# Tuning a nanobody against a VOC family protein

The target is a VOC family protein from Rhodospirillales.

Target sequence: MAKKVAPVPKGYRTVTPSLVVRGADAALGFYADVFGAEVLSRTYAEDEVTVLHAEMKIGNSIVVVSDELPAFGIWSPLAYGGSAVAQHLYVANVDEIWEHAVDAGCTVLVPLADTLYGERFAKVVDPFGHVWSMSKRIPAPKAEDIKAKTQAEGFSIYEPVGNREEQPYPTADGTQTESETAAA

Starting nanobody, numbered sequentially along the chain: ELQLVESGGGLVQAGGSLTVSCAASGFTIRYFQMGWSRQAPGKERELVAAIDHKGITRYADTVKGRFTISRDNAKNTLYLQMNSLKPEDTAMYYCAASHRPSRRLRVEPYDYWGQGTQVTVSG

Here is the predicted structure of the unmutated complex.
């Protein structure tokens, strides 16, 4: 049975996230458990453990997942000390996903809370170094209420200057120090 | 903050049995390849048993048939049951975790290590 080859596969978007992870086979299990991902396909290398290409579906969205390939200069956030990209999840069950994410070992960047901008929101780093934010839409307050609540709750982009040892961020001396603890 | 803490080591007579365990915190072992290594004085650290995220186990020839690796994902704990112990099994035993499964028993893929628990086999 022959099928025409469409430029964008059915159910995909022109921009489709493609995540490199260290240990992609196990990462697919993590994404299934925490985000309800459905693994659609998985192709192994000759070693039968390296995932060259996998596709998973989270809600209505396809995400590509693949292993590091150091010989080709393809690395994951773990090699870079983090990621500047977050994947955002719009989900109705945000409390459940948050609980699963924390229980499964994600690092909390922003704890789950209602925001002044009509979202119940959280942000985490998964064990593979990828950043995920998540939210449920909630009724937004009126503009005048936002101003009053911002003043009362002390919303500020100047929250206490971050303690450097709490942030997995490159230092000014160029070393990658997500804590400089021994990873053998 | 990922931690692996071994326990259950001690002194045991040759031919005896011992179980060592490793409690993990800060991550869920379910998604990792877990392993036990050992290092005797003057020797290099060697991986003696591994269990991957699918539950497939591998053993070094020197311990095959005598040692059993297992894990309890609900307790987030890794075990090594050691039977028919020999003086040659005397070593510091280390728990380890790796993001990357490996078909071979090698220490290089392991990213996280415990502090170890001493097993001493006398006689």

Every structure and every verdict on binding here comes from computation, with no experimental measurement behind it.

## CDR1 and CDR2 against a target helix

What happens when the binder's Arg30, which forms a salt bridge with target Asp33, becomes Lys? The variant scores above the start and becomes the incumbent, the design on which further mutations are made. Lys30 makes the same salt bridge, so either positive side chain seems to suit this acid. The contacts do not explain the preference for lysine.

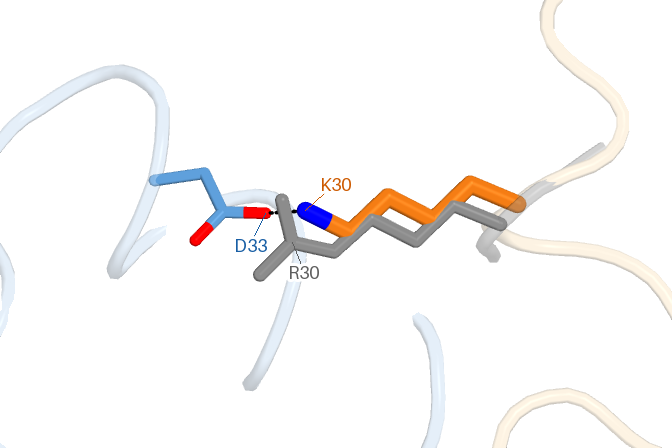
Arg30 to Lys beside target Asp33, with the old side chain in gray, the new one in orange and the target in blue. The close-ups each come from a single predicted structure, whose polar contacts are dashed; the text counts only contacts that most of the models share.

What about Tyr31 to Val, where the binder's tyrosine rests on target Phe30 and hydrogen bonds to Asp33? This scores far below the incumbent, and the nanobody can no longer be placed reliably on the target. Valine is short and has no hydroxyl, so it probably cannot replace either interaction.

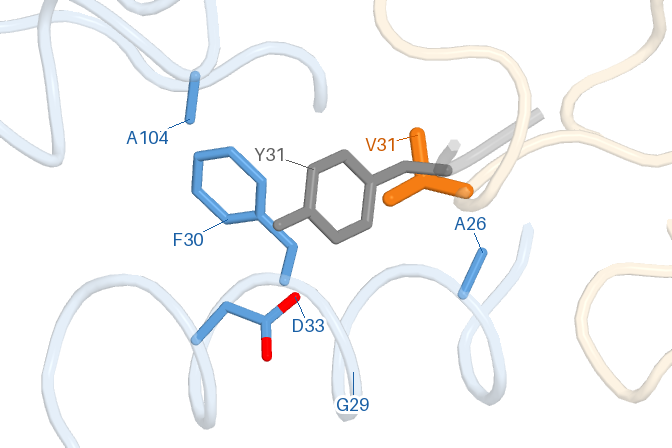
Tyr31 to Val, with target Ala26, Gly29, Phe30, Asp33 and Ala104.

In CDR2, His53 hydrogen bonds to target Asp25 and lies against both Asp25 and Ala26. How does His53 to Thr fare? It underperforms badly in silico, leaving no dependable model of the complex. Threonine can form hydrogen bonds too, but it may be too short to do so here, and it lacks a ring to lay against the helix.

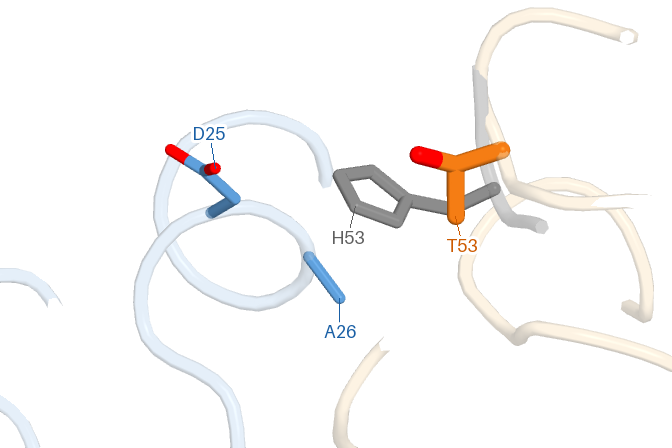
His53 to Thr, next to target Asp25 and Ala26.

## CDR3 and the edge of CDR1

Does Arg103 to Lys matter, given that the binder's arginine leans on target Glu48 and pairs with its charge? The variant scores about level with the incumbent and is not carried forward. Lys103 keeps the salt bridge and touches target Val49, which suggests that either basic residue can serve.

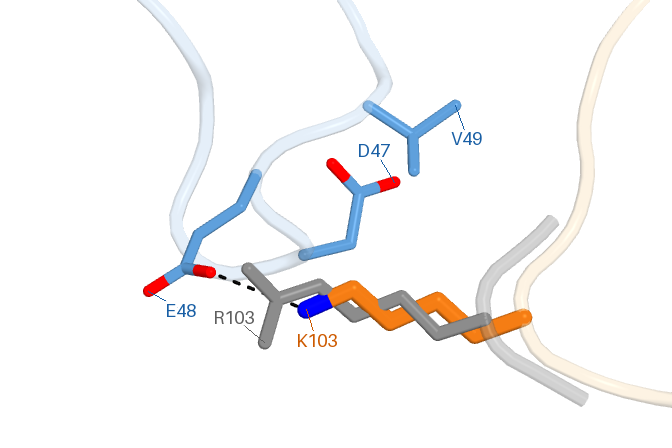
Arg103 to Lys, with target Asp47, Glu48 and Val49.

The binder's Thr28 hydrogen bonds to the backbone of target Ala104, while its His99 sits against target Arg22 and Leu78. What comes of combining Thr28 to Ala with His99 to Phe? The pair scores far below the incumbent, and its position on the target is uncertain. Both mutations remove hydrogen bonding groups, but this trial cannot say which matters more.

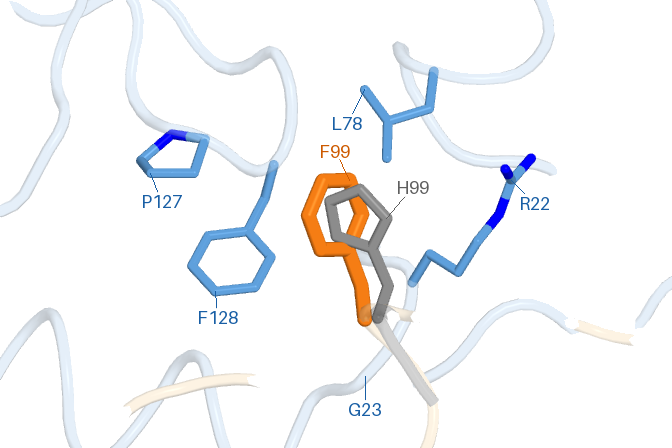
His99 to Phe, among target Arg22, Gly23, Leu78, Pro127 and Phe128.

In the incumbent, Asp111 only grazes target Arg22. What does Asp111 to Glu do? It outperforms the incumbent in silico and is kept. Glu111 forms a salt bridge with Arg22, and the binder's His99 gains a contact with target Phe128. The extra methylene plausibly lets the acid meet the arginine while CDR3 settles into a closer fit.

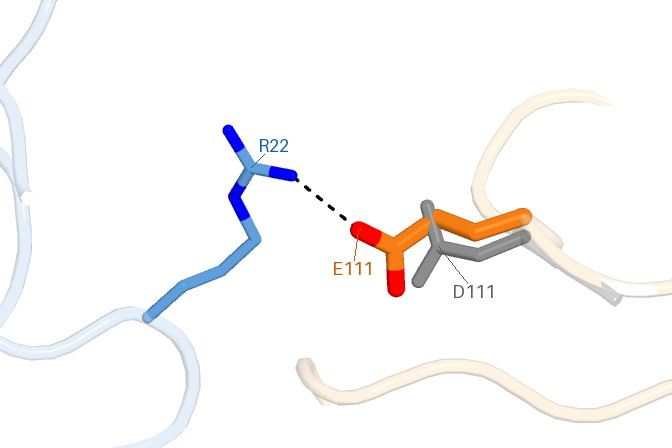
Asp111 to Glu, beside target Arg22.

The binder's His99 now touches target Arg22, Leu78 and Phe128 and hydrogen bonds to the backbone of Pro127, while its Pro101 rests on target Val49. How do His99 to Gln and Pro101 to Glu perform together? They score far below the incumbent, with no trustworthy placement. Losing proline may loosen the loop, and glutamate may be unwelcome near target Asp47 and Glu48, but the histidine mutation could be enough by itself.

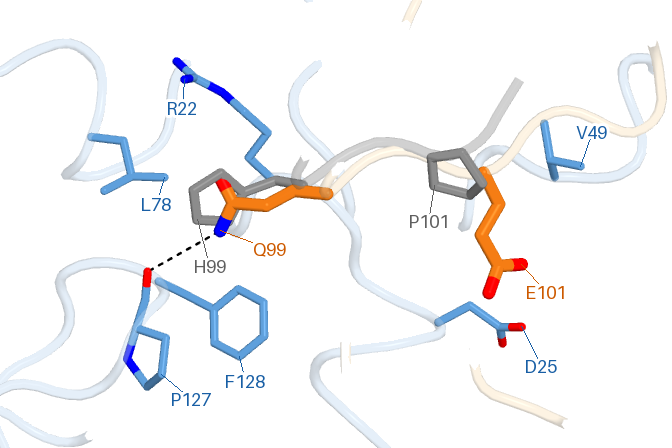
His99 to Gln and Pro101 to Glu, with target residues including Arg22, Val49, Leu78, Pro127 and Phe128.

What of Ser98 to Ala with Pro109 to Leu, at CDR3 positions that make no consistent contact with the target? This variant scores above the incumbent and replaces it, carrying both mutations forward. Neither new residue settles against the target either, so contacts offer no explanation. An effect on loop shape is possible, though it cannot be assigned to one mutation.

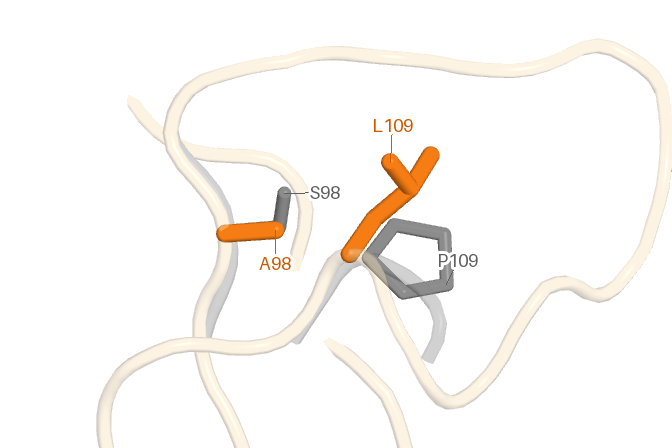
Ser98 to Ala and Pro109 to Leu, with no target residue close enough to be drawn.

## Around the target's acidic side chains

How does His53 to Leu compare, replacing the binder ring that hydrogen bonds to target Asp25 and covers Asp25 and Ala26? It underperforms the incumbent by a wide margin in silico. Leu53 touches only Ala26. The binder also loses the salt bridge from Lys54 to target Asp25 and the contact between its Phe32 and target Pro127. Leucine offers the carboxylate no polar partner, and the disturbance appears to spread.

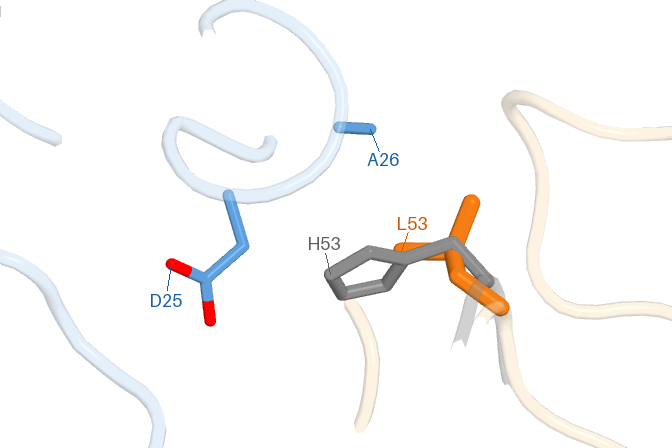
His53 to Leu, beside target Asp25 and Ala26.

The binder's Lys30 and Arg100 form salt bridges with target Asp33 and Glu68, respectively. What follows from Lys30 to Gly plus Arg100 to Tyr? The design scores far below the incumbent, and no convincing complex emerges. Each mutation takes a positive charge away from a target acid, a likely cost, although their shares cannot be separated.

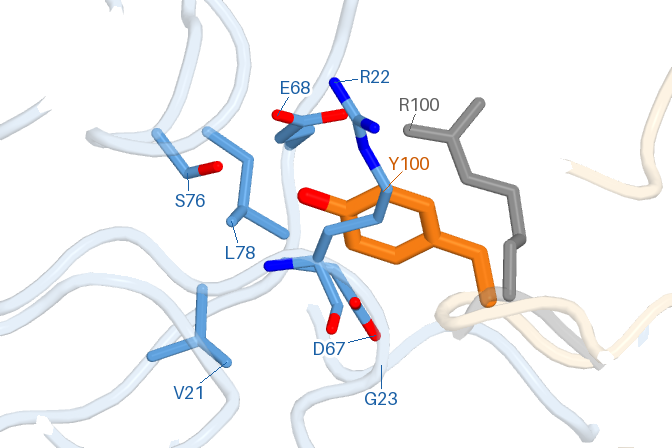
Arg100 to Tyr, with the variant laid onto the earlier design's pose near target residues including Arg22, Asp67, Glu68 and Leu78.

## The patch around target Arg22 and Phe128

What is the effect of His99 to Glu, where the binder's histidine nestles among target Arg22, Leu78 and Phe128 and bonds to the Pro127 backbone? The variant underperforms heavily in silico and cannot be positioned with confidence. An acid might seem a natural partner for Arg22, but it probably sits poorly beside the nonpolar leucine and phenylalanine. A carboxylate also cannot donate a hydrogen bond to a backbone carbonyl.

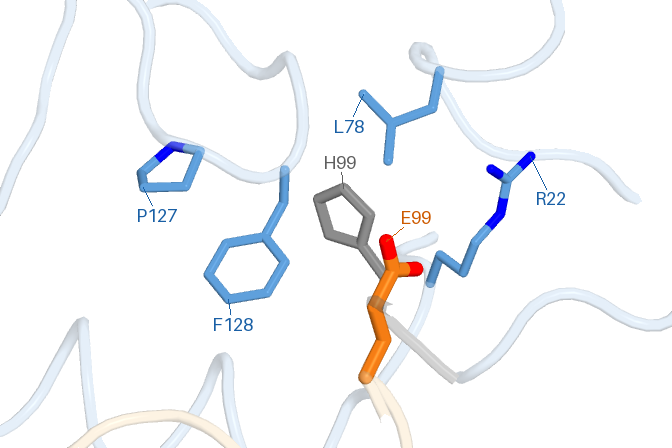
His99 to Glu, with target Arg22, Leu78, Pro127 and Phe128.

And if His53 to Leu is paired with His99 to Leu, changing the binder residue at target Asp25 and Ala26 along with the one in this patch? The result scores far below the incumbent, with no reliable binding geometry. Since His53 to Leu is already costly alone, this trial says little about position 99.

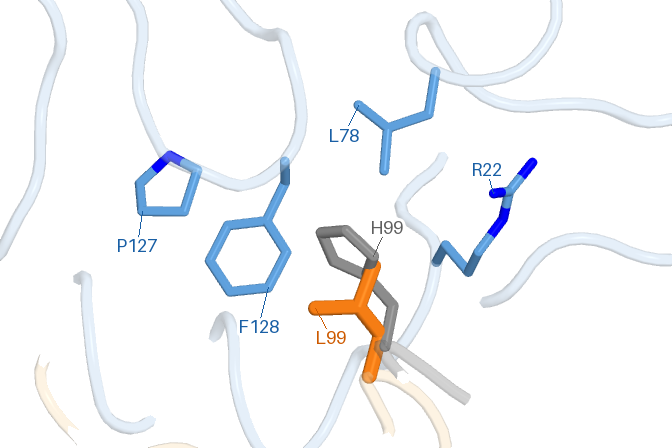
His99 to Leu in the double mutant, with target Arg22, Leu78, Pro127 and Phe128.

What, then, does His99 to Leu do alone, at the same site among target Arg22, Leu78, Pro127 and Phe128? It too scores far below the incumbent. Leu99 still meets Arg22 and Phe128, but the Leu78 contact and the hydrogen bond to Pro127 disappear, and the binder's Phe32 also comes off Pro127. Nonpolar bulk alone seems insufficient.

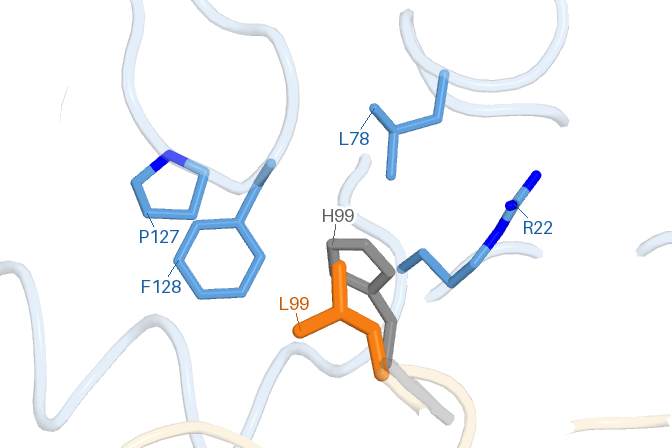
His99 to Leu as a single mutation, with target Arg22, Leu78, Pro127 and Phe128.

How about His99 to Gln alone, putting an amide where the binder's ring touches that patch and bonds to its backbone? This underperforms sharply in silico. Gln99 keeps the hydrogen bond to target Pro127 and the contact with Arg22, yet loses Leu78 and Phe128, and the binder's Phe32 again leaves Pro127. Read alongside leucine, this suggests that the site favors a flat ring and a hydrogen bond donor in the same side chain.

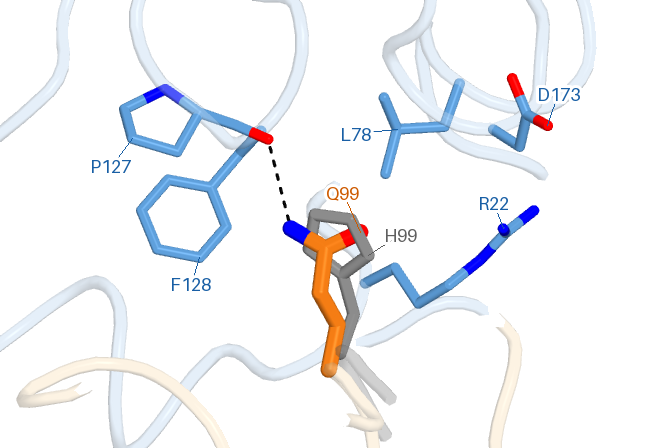
His99 to Gln, with target Arg22, Leu78, Pro127, Phe128 and Asp173.

## The target helices and the base of CDR3

Where does His53 to Tyr land, exchanging the binder's hydrogen bonding ring at target Asp25 and Ala26 for a larger one? It scores below the incumbent, though the drop is milder than with threonine or leucine. Tyr53 lies against Asp25, Ala26 and Gly29, and the binder's Arg103 picks up target Val49, but the hydrogen bond to Asp25 is gone. A ring probably preserves much of the fit without making up for that bond.

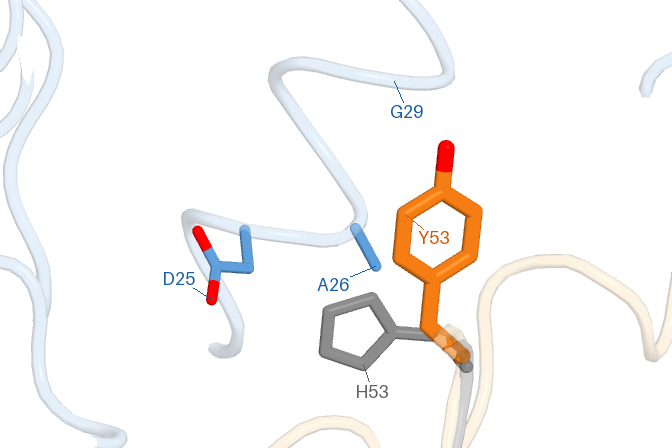
His53 to Tyr, with target Asp25, Ala26 and Gly29.

In the incumbent, Thr28 hydrogen bonds to the backbone of target Asp103 and Ala104, while Tyr31 touches target Phe30 and Ala104 and bonds to Asp33. What do Thr28 to Phe and Tyr31 to Leu do together? They score far below the incumbent and leave the arrangement of the complex unresolved. Both hydroxyls are lost. The outcome agrees with the earlier valine trial at position 31, but the bulky phenylalanine could also contribute.

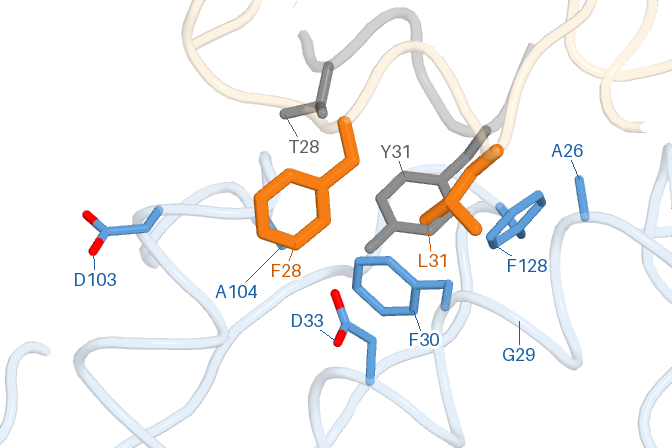
Thr28 to Phe and Tyr31 to Leu, with target residues including Phe30, Asp33, Asp103 and Ala104.

What happens with Glu111 to Asp, which returns the binder's salt bridge partner for target Arg22 to its starting length? It underperforms in silico, so glutamate stays. Asp111 does form the salt bridge in this background, but the binder's His99 loses its bond to target Pro127 and its contact with Phe128, and its Phe32 slips off Pro127. Glutamate's advantage may therefore lie in reaching Arg22 while leaving the nearby binder residues seated.

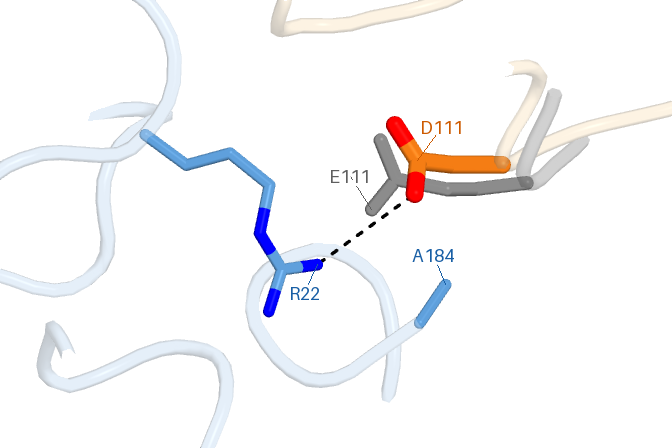
Glu111 to Asp, with target Arg22 and Ala184.

## The whole interface

The best design carries Arg30 to Lys, Ser98 to Ala, Pro109 to Leu and Asp111 to Glu. It scores far above the start, and its interface is predicted with confidence.

Final sequence: ELQLVESGGGLVQAGGSLTVSCAASGFTIKYFQMGWSRQAPGKERELVAAIDHKGITRYADTVKGRFTISRDNAKNTLYLQMNSLKPEDTAMYYCAAAHRPSRRLRVELYEYWGQGTQVTVSG

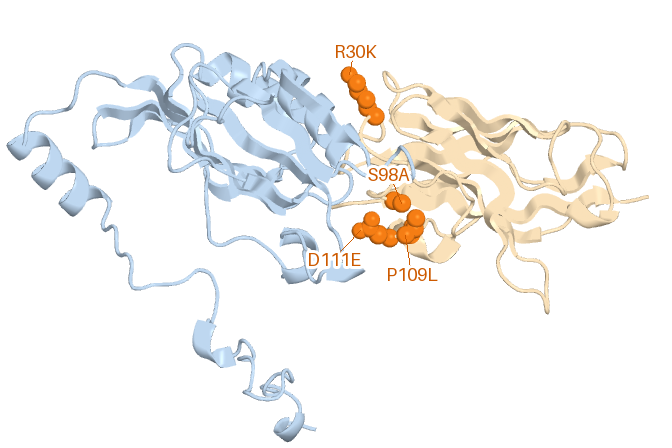
The final complex, with the target in pale blue, the binder in pale orange and the side chains that differ from the start as orange spheres.

The predictions favor binder rings that combine close packing with a hydrogen bond: Tyr31 at target Phe30 and Asp33, His53 at target Asp25 and Ala26, and His99 among target Arg22, Leu78, Pro127 and Phe128. The binder's Thr28 and Phe32 add modelled contacts, though neither is tested alone.

Around these, the predictions favor complementary charges. The binder's Lys30, Lys54, Arg100 and Arg103 face target Asp33, Asp25, Glu68 and Glu48, respectively, with lysine preferred at 30 and either base acceptable at 103. Opposite target Arg22, the longer acid is preferred at binder position 111, and Ala98 and Leu109 are favored as a pair.

For predicted binding, the mutations to avoid are those that replace the rings at 31, 53 or 99 with small or aliphatic side chains, put an acid at 99, or strip the positive charges from 30 and 100 together. At the histidines, every tested substitute falls short, even when it keeps part of the packing or the hydrogen bond.